# Tuning a minibinder against a bacterial thioesterase domain

The target was a thioesterase domain-containing protein from Alphaproteobacteria, and the sequence used may represent just one domain of it. The site lay mostly on beta strands, where hydrophobic side chains sat among polar and charged ones, with loops around the edges.

Target sequence: MSDTAADDPEARALKEAMAAVNPVYQWLGIEILRAGTQSARFAMDVKPQHANTFGVCHGGIVFAFADLALGFTCNARGERAATANAAIDFLKPVPLGDRLIADVTLTALSGRNAYYGVVLGLASAPGVPVGLVRGRMRITGGPLFSSS

Starting binder, 64 residues: VTVSADEFWRRLAEAVRDAEARNDDDDDDDDDDGPVPRAFAAAHDDVVRELLDSPEYRDGPYPH

A model of the two together, with the target as the first chain:
Amino acid sequence: MSDTAADDPEARALKEAMAAVNPVYQWLGIEILRAGTQSARFAMDVKPQHANTFGVCHGGIVFAFADLALGFTCNARGERAATANAAIDFLKPVPLGDRLIADVTLTALSGRNAYYGVVLGLASAPGVPVGLVRGRMRITGGPLFSSS
Amino acid sequence: VTVSADEFWRRLAEAVRDAEARNDDDDDDDDDDGPVPRAFAAAHDDVVRELLDSPEYRDGPYPH
């Protein structure tokens, strides 16, 4: 792996430290697949307890996964930030038994706001997004783990 | 035709950069109605609209 999105050990260590004190992250079984300085890739296995009434992954779970990906990626830059706004468009169902992938990238910094895009996909169908998320993270400063 | 992750990110970044160049004092107020947040949202909506017009997404809405 020789691309510029390769792992950054410090960014990975910060994400792992945040994961260790985040029960929702642990409950969802999220894995860090790649941890770059401005981007990251996360995965979770879609299990029956994640299902909605129609037998696919609940949209609220899909969004929670994306929001955790946003927050972990922004805060692992070494600056404390909180989600100021996020929006998701659900494009395709997320089946039980599949592996949901979040690809997160910092698209711009403007003042105290960091703008991220998240592409949600399935391991079974790479290159076909199941959801598109945008997030505006407000950089607030202060200690990274103040409310763990 | 599907939109790649790189294409989505590129379009978002360009929208923010273009809006930023036209406005030198936004985002300090954390206002979702500012020109940069609006450009960001519009680029996202444009990509979604383009994807939903492609054959891969013609099945329409699904439960979530």

Every structure and outcome described here came from a model's prediction, and none from an experiment.

The starting binder laid two helices across the site. On the first, F8 and W9 rested against target G117 and V119, while L12, A13 and V16 lay along target T107, A108 and Y115. On the second, F40 covered target Y115, R134 and G135, and H44 hydrogen-bonded to target D89 and R134. An aspartate-rich loop joined the helices, and a C-terminal tail passed over target L91, K92 and P93.

A script chose the replacements. Each mutant was made from, and compared with, the best design up to that point, called the parent sequence.

1. In this binder, D28S/D30F was predicted to leave binding about the same. Both positions lay in the acidic loop. Binder D28 had only brushed target G111 and R112, and serine made no lasting contact. Binder D30 had grazed target R136, whereas phenylalanine settled against target R112. An aromatic ring can pack well on arginine, but any benefit may have been offset by removing negative charge near a basic patch. The parent sequence was kept.

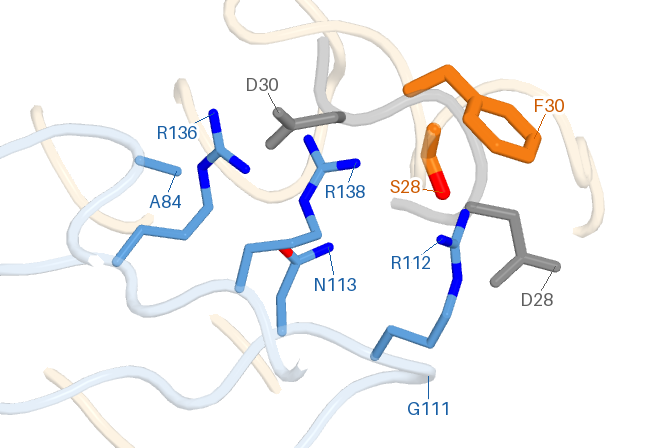
D28S/D30F near target A84, G111, R112, N113, R136 and R138, with old side chains in gray, new ones in orange and target residues in blue. The close-ups each come from a single predicted structure, whose polar contacts are dashed; the text follows the consensus of the predictions, so the two can differ.

2. With H64Y, the model suggested, the binder might well hold the target just as before. The terminal histidine had packed against target F90 and shared a backbone hydrogen bond with target G59. Tyrosine kept that packing, and its backbone bonded to target N52 instead, while binder T2 lost its hydrogen bond to target G127. One ring apparently served about as well as the other, and H64 stayed.

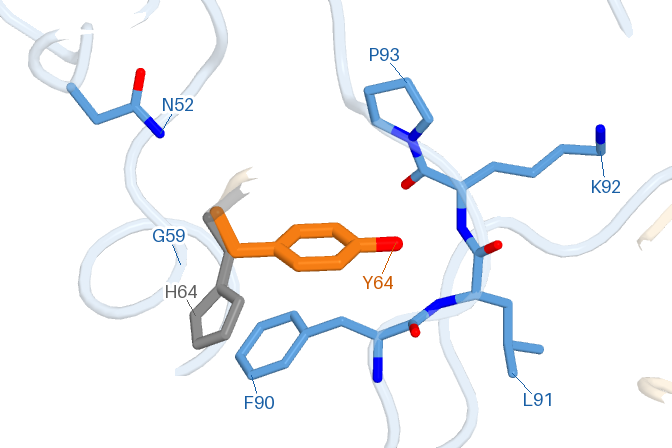
H64Y beside target N52, G59, F90, L91, K92 and P93.

3. The prediction flagged F40H/P63W as a possible affinity loss. In the second helix, histidine kept the contacts of binder F40 with target Y115 and R134 but no longer reached G135. In the tail, P63 had rested on target F54, and tryptophan found no stable partner. Binder H44 also lost its hydrogen bonds to target L132 and R134, and binder W9 came off target V119. A smaller, more polar ring at position 40 may have unsettled the central packing, though the two replacements were not tested separately. Neither was retained.

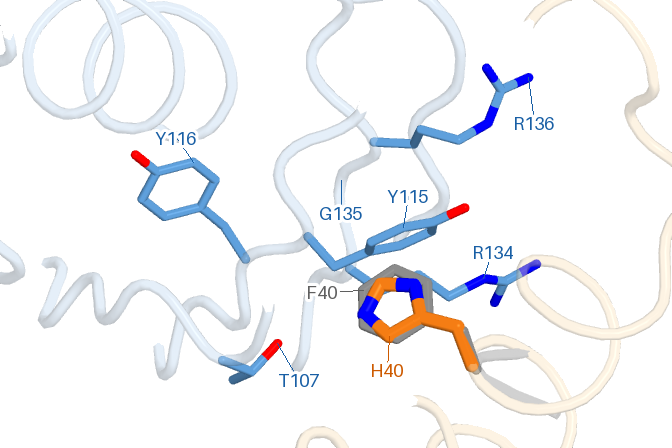
F40H among target T107, Y115, Y116, R134, G135 and R136.

4. All told, the F8D mutant was predicted to bind the target more weakly. Binder F8 had covered target G117, V119 and L132, and aspartate held on to none of them. Next door, binder W9 lost its packing on target D103 and its hydrogen bond to the backbone of target G117. Glycine leaves room on a strand for a large ring to lie close, and a short, charged side chain was probably a poor match for this nonpolar patch. The mutant was dropped.

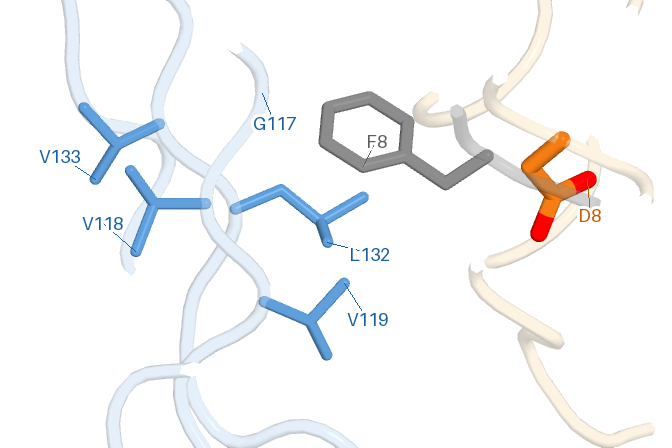
F8D facing target G117, V118, V119, L132 and V133.

5. In this binder, A13G/D31S boosted predicted binding. In the first helix, A13 had packed against target T107, while glycine only skimmed target T107 and A108. Loop position 31 remained in marginal contact with target R136. The gains appeared elsewhere: binder R17 hydrogen-bonded to the backbone of target T107, binder D28 formed a salt bridge with target R112, and binder V1 met target V128, although binder T2 lost its bond to target G127. Glycine usually destabilizes a helix, but removing a methyl group may have let this one sit closer. Either replacement could have been responsible, and both entered the parent sequence.

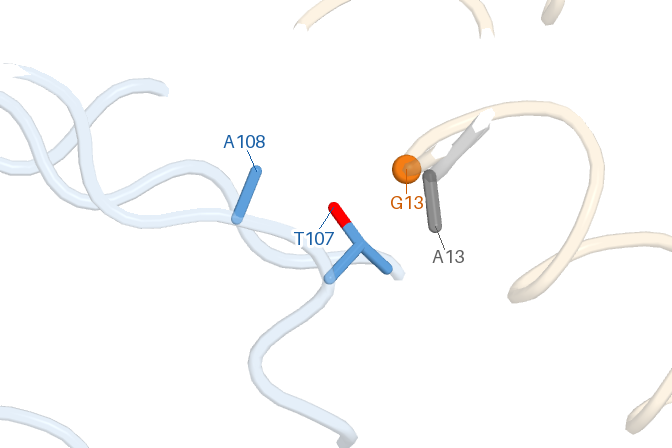
A13G next to target T107 and A108.

6. With D27S, the binder might well grip the target more avidly, according to the model. Binder D27, in the acidic loop, had used its backbone to hydrogen-bond to target N113. Serine made only glancing contact with target S110, G111 and N113 in this structure, and binder V47 slipped off target L132. These contacts did not explain the gain, although reduced repulsion within the run of aspartates was one possibility. D27S was carried forward.

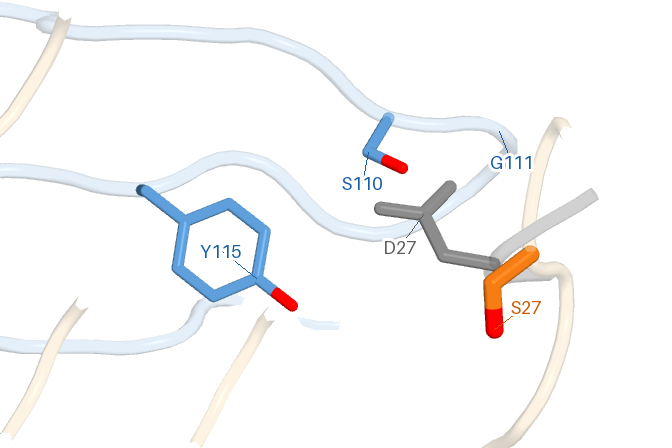
D27S with target S110, G111 and Y115.

7. The prediction flagged F8Y as a possible affinity gain. Tyrosine preserved the packing of binder F8 on target G117, V119 and L132 and added a hydrogen bond to the backbone of target V133. Taken with F8D, this suggested that the position needed its ring to cover the nonpolar patch, and that a polar group helped when it sat at the tip of that ring, within reach of a partner. Y8 joined G13, S27 and S31 in the parent sequence.

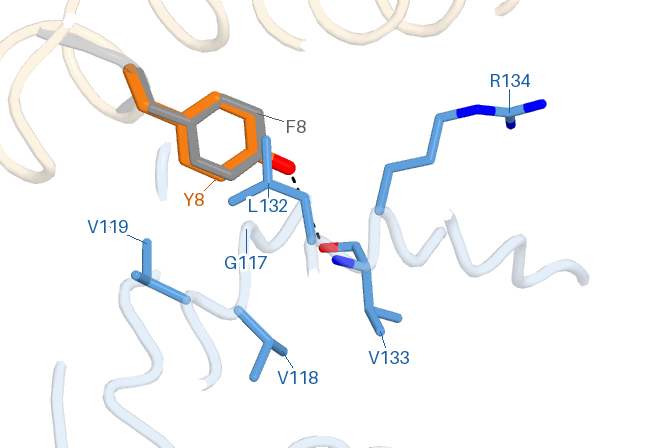
F8Y facing target G117, V118, V119, L132, V133 and R134.

8. All told, the P63L mutant was expected to bind the target much as its parent did. Binder P63 had touched target F54 in the starting design, but it had no persistent contact in the current parent sequence, and leucine made none either. Far from the tail, binder S27 picked up packing on target S110. The larger hydrophobic side chain presumably had nothing to bury itself against, and proline stayed.

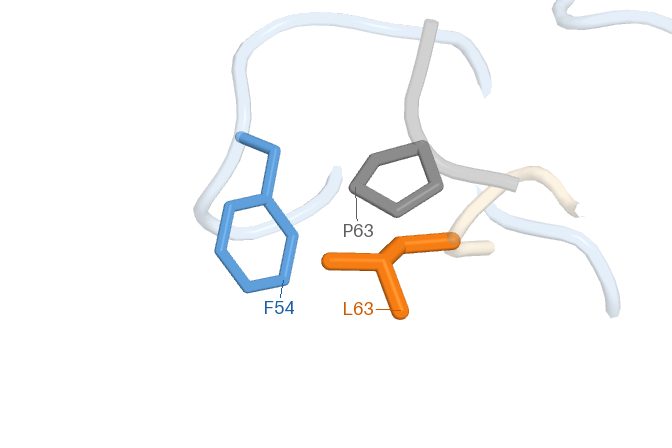
P63L with target F54, the old binder laid onto the new pose.

9. In this binder, Y57I/G60T reduced predicted binding. In the tail, Y57 had packed against target L91, K92, V128 and P129 and hydrogen-bonded to the P129 backbone. Isoleucine gave up that bond and the V128 contact. Binder G60 had just grazed target L91, while threonine gained a hydrogen bond to target K92. The acidic loop also shifted, losing backbone bonds to target N113 and R138 as binder D30 moved its salt bridge from target R136 to R138. Losing tyrosine's reach and hydroxyl was a plausible cause, but no mutant isolated it. The pair was discarded.

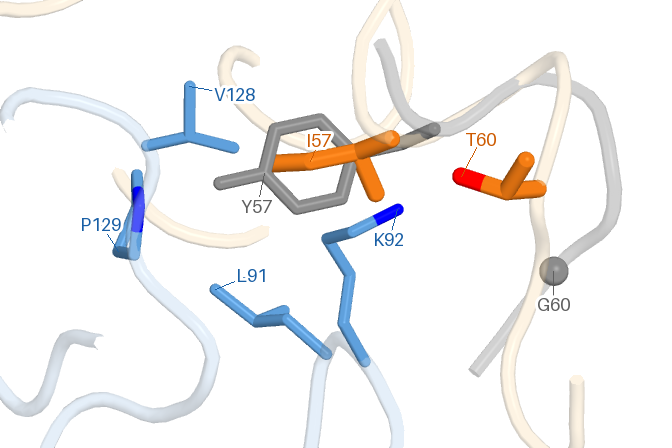
Y57I/G60T against target L91, K92, V128 and P129.

10. With D25G, the modelled binder seemed likely to hold the target just as before. Neither aspartate nor glycine at this loop position made steady contact with the target. Removing a negative charge from the loop was therefore not enough in itself to help, which hinted that the benefit of D27S depended on its location or on serine. The parent sequence was unchanged.

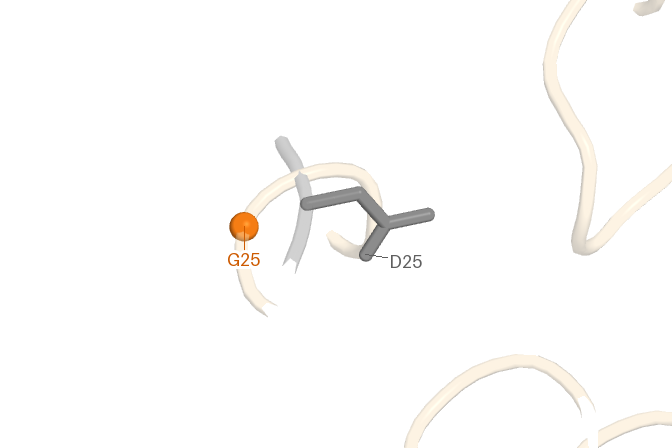
D25G, with no target residue close enough to be drawn.

11. E20N/E56D was flagged as possibly neutral for predicted affinity. Near the end of the first helix, asparagine kept the hydrogen bond of binder E20 to target S110 but lost the packing there. In the tail, aspartate kept the backbone bond of binder E56 to target K92 but fell short of target V128. Binder S27 gained a backbone bond to target S110. The shorter side chains may have been tolerated because the hydrogen bonds survived. Neither was adopted.

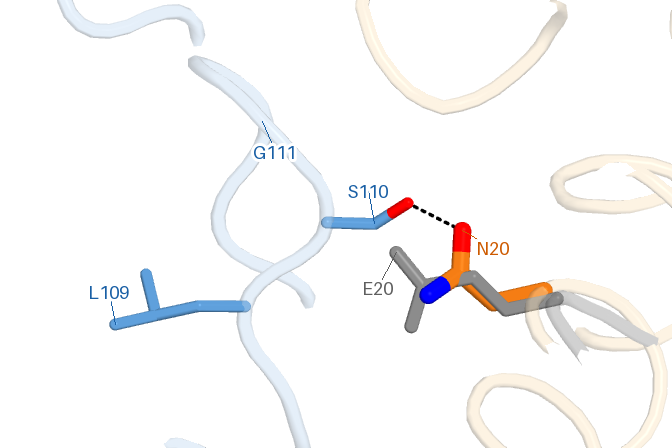
E20N beside target L109, S110 and G111.

12. All told, the Y62T mutant bound the target no differently in the prediction. Binder Y62, near the end of the tail, had leaned on target P93, and the much smaller threonine did the same. This contact apparently did not require an aromatic ring. The parent sequence kept its tyrosine.

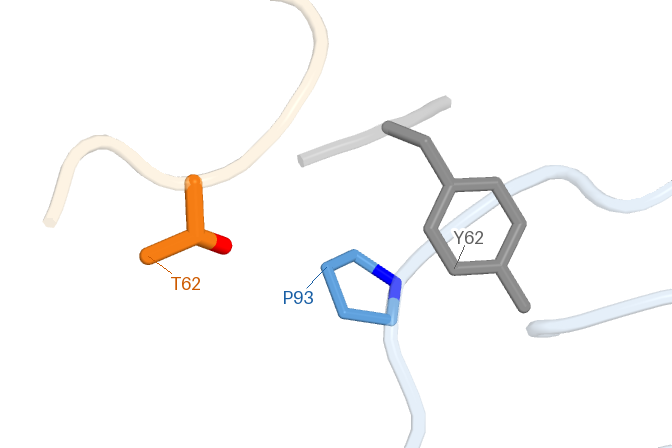
Y62T with target P93, the old binder overlaid on the new pose.

13. In this binder, L52R/H64N did not appreciably alter computed binding. In the second helix, arginine retained the packing of binder L52 on target L91, and added a salt bridge with target D89 and a hydrogen bond to the backbone of target F90. Binder H64 had by now come to rest on target P93, whereas asparagine only brushed target N52, G59 and F90. Binder V1 gained contact with target P129, and binder E56 left target V128. The new polar bonds may have done little more than repay the cost of shedding water, or the losses may have cancelled them. The pair was not carried forward.

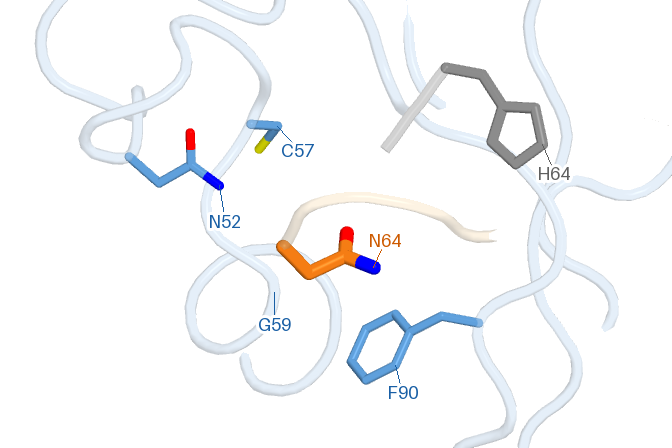
H64N near target N52, C57, G59 and F90, with the old binder laid onto the new pose.

14. With Y62F, the binder might well engage the target as before, the model indicated. Phenylalanine sat against target P93 just as tyrosine had. The hydroxyl of binder Y62 had made no hydrogen bond to the target, unlike the situation after F8Y, which probably explained why it was dispensable. The parent sequence stood.

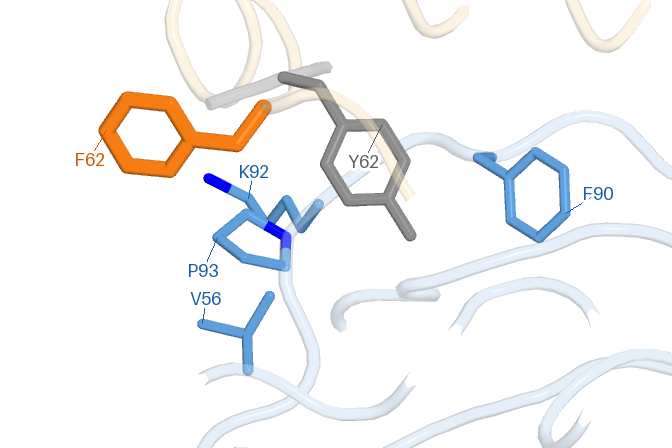
Y62F among target V56, F90, K92 and P93.

15. The prediction flagged L52V as possibly making no difference to affinity. Binder L52 had packed on target L91, which the shorter valine scarcely reached, and binder E56 and Y57 both lost contact with target V128. Along with the earlier arginine mutant, this suggested that position 52 was tolerant, and that the tail's packing on target V128 mattered little by itself. Leucine was retained.

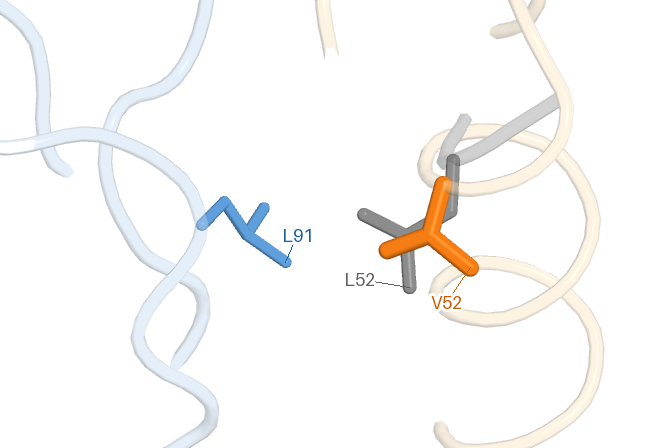
L52V next to target L91.

16. All told, the P37W mutant was computed to bind the target more weakly. Binder P37, near the start of the second helix, had made only faint contact with target Y115. Tryptophan packed against target N85 and R136, but hydrogen bonds disappeared between binder R17 and target T107, binder S27 and target N113, and binder D28 and target R138. The S27 backbone bond, not evident when that serine first arrived, had been present in the parent's structure. Proline often suits the first turn of a helix, so either its removal or the bulk of tryptophan may have displaced the preceding loop. The mutant was set aside.

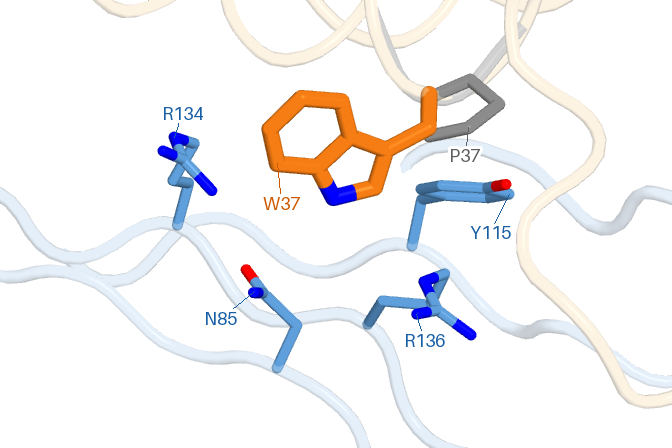
P37W among target N85, Y115, R134 and R136.

17. In this binder, Y62S was predicted to have little effect on binding. Serine lost the contact of binder Y62 with target P93 and formed no lasting substitute. Threonine and phenylalanine had both preserved that contact, so this mutant went further, suggesting that the contact itself was dispensable. The parent sequence remained as it was.

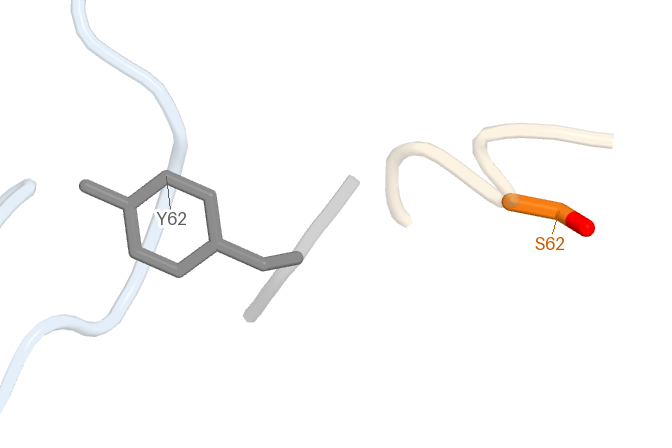
Y62S, with the old binder laid onto the new pose and no target residue near enough to be drawn.

The best design overall was mutant 7, which carried F8Y/A13G/D27S/D31S relative to the start. The predictions ranked it far above the starting binder, and its interface was modelled with confidence.

Final sequence: VTVSADEYWRRLGEAVRDAEARNDDDSDDDSDDGPVPRAFAAAHDDVVRELLDSPEYRDGPYPH

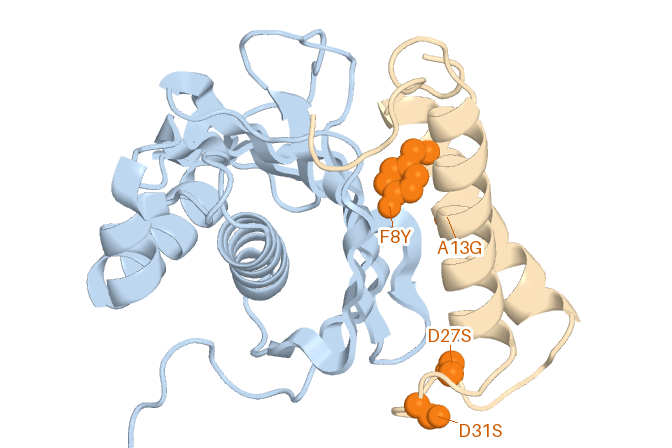
The whole final complex, with the target in pale blue, the binder in pale orange and the side chains that differ from the start as orange spheres.

Against this target, the predictions favored aromatic side chains laid across the strands. The clearest case was binder position 8, where tyrosine covered target G117, V119 and L132 and bonded to the V133 backbone. Binder F40, over target Y115, R134 and G135, and binder Y57, packed on and bonded to target P129, also looked worth keeping, though their evidence came from double mutants. Binder W9 and H44 combined ring packing with hydrogen bonds but were never replaced, so their importance was inferred from structure alone.

Around that core, the predictions favored serine at binder position 27, and glycine at 13 together with serine at 31. The best design kept D28, D30 and D32 against the basic patch of target R112, R136 and R138. Binder positions 25, 52 and 62 to 64 tolerated single replacements without gain. The changes to avoid were a short, charged residue at position 8, a bulky tryptophan in place of P37 and, less certainly, giving up F40 or Y57. New contacts alone did not guarantee better predicted binding, particularly when existing hydrogen bonds were lost along the way.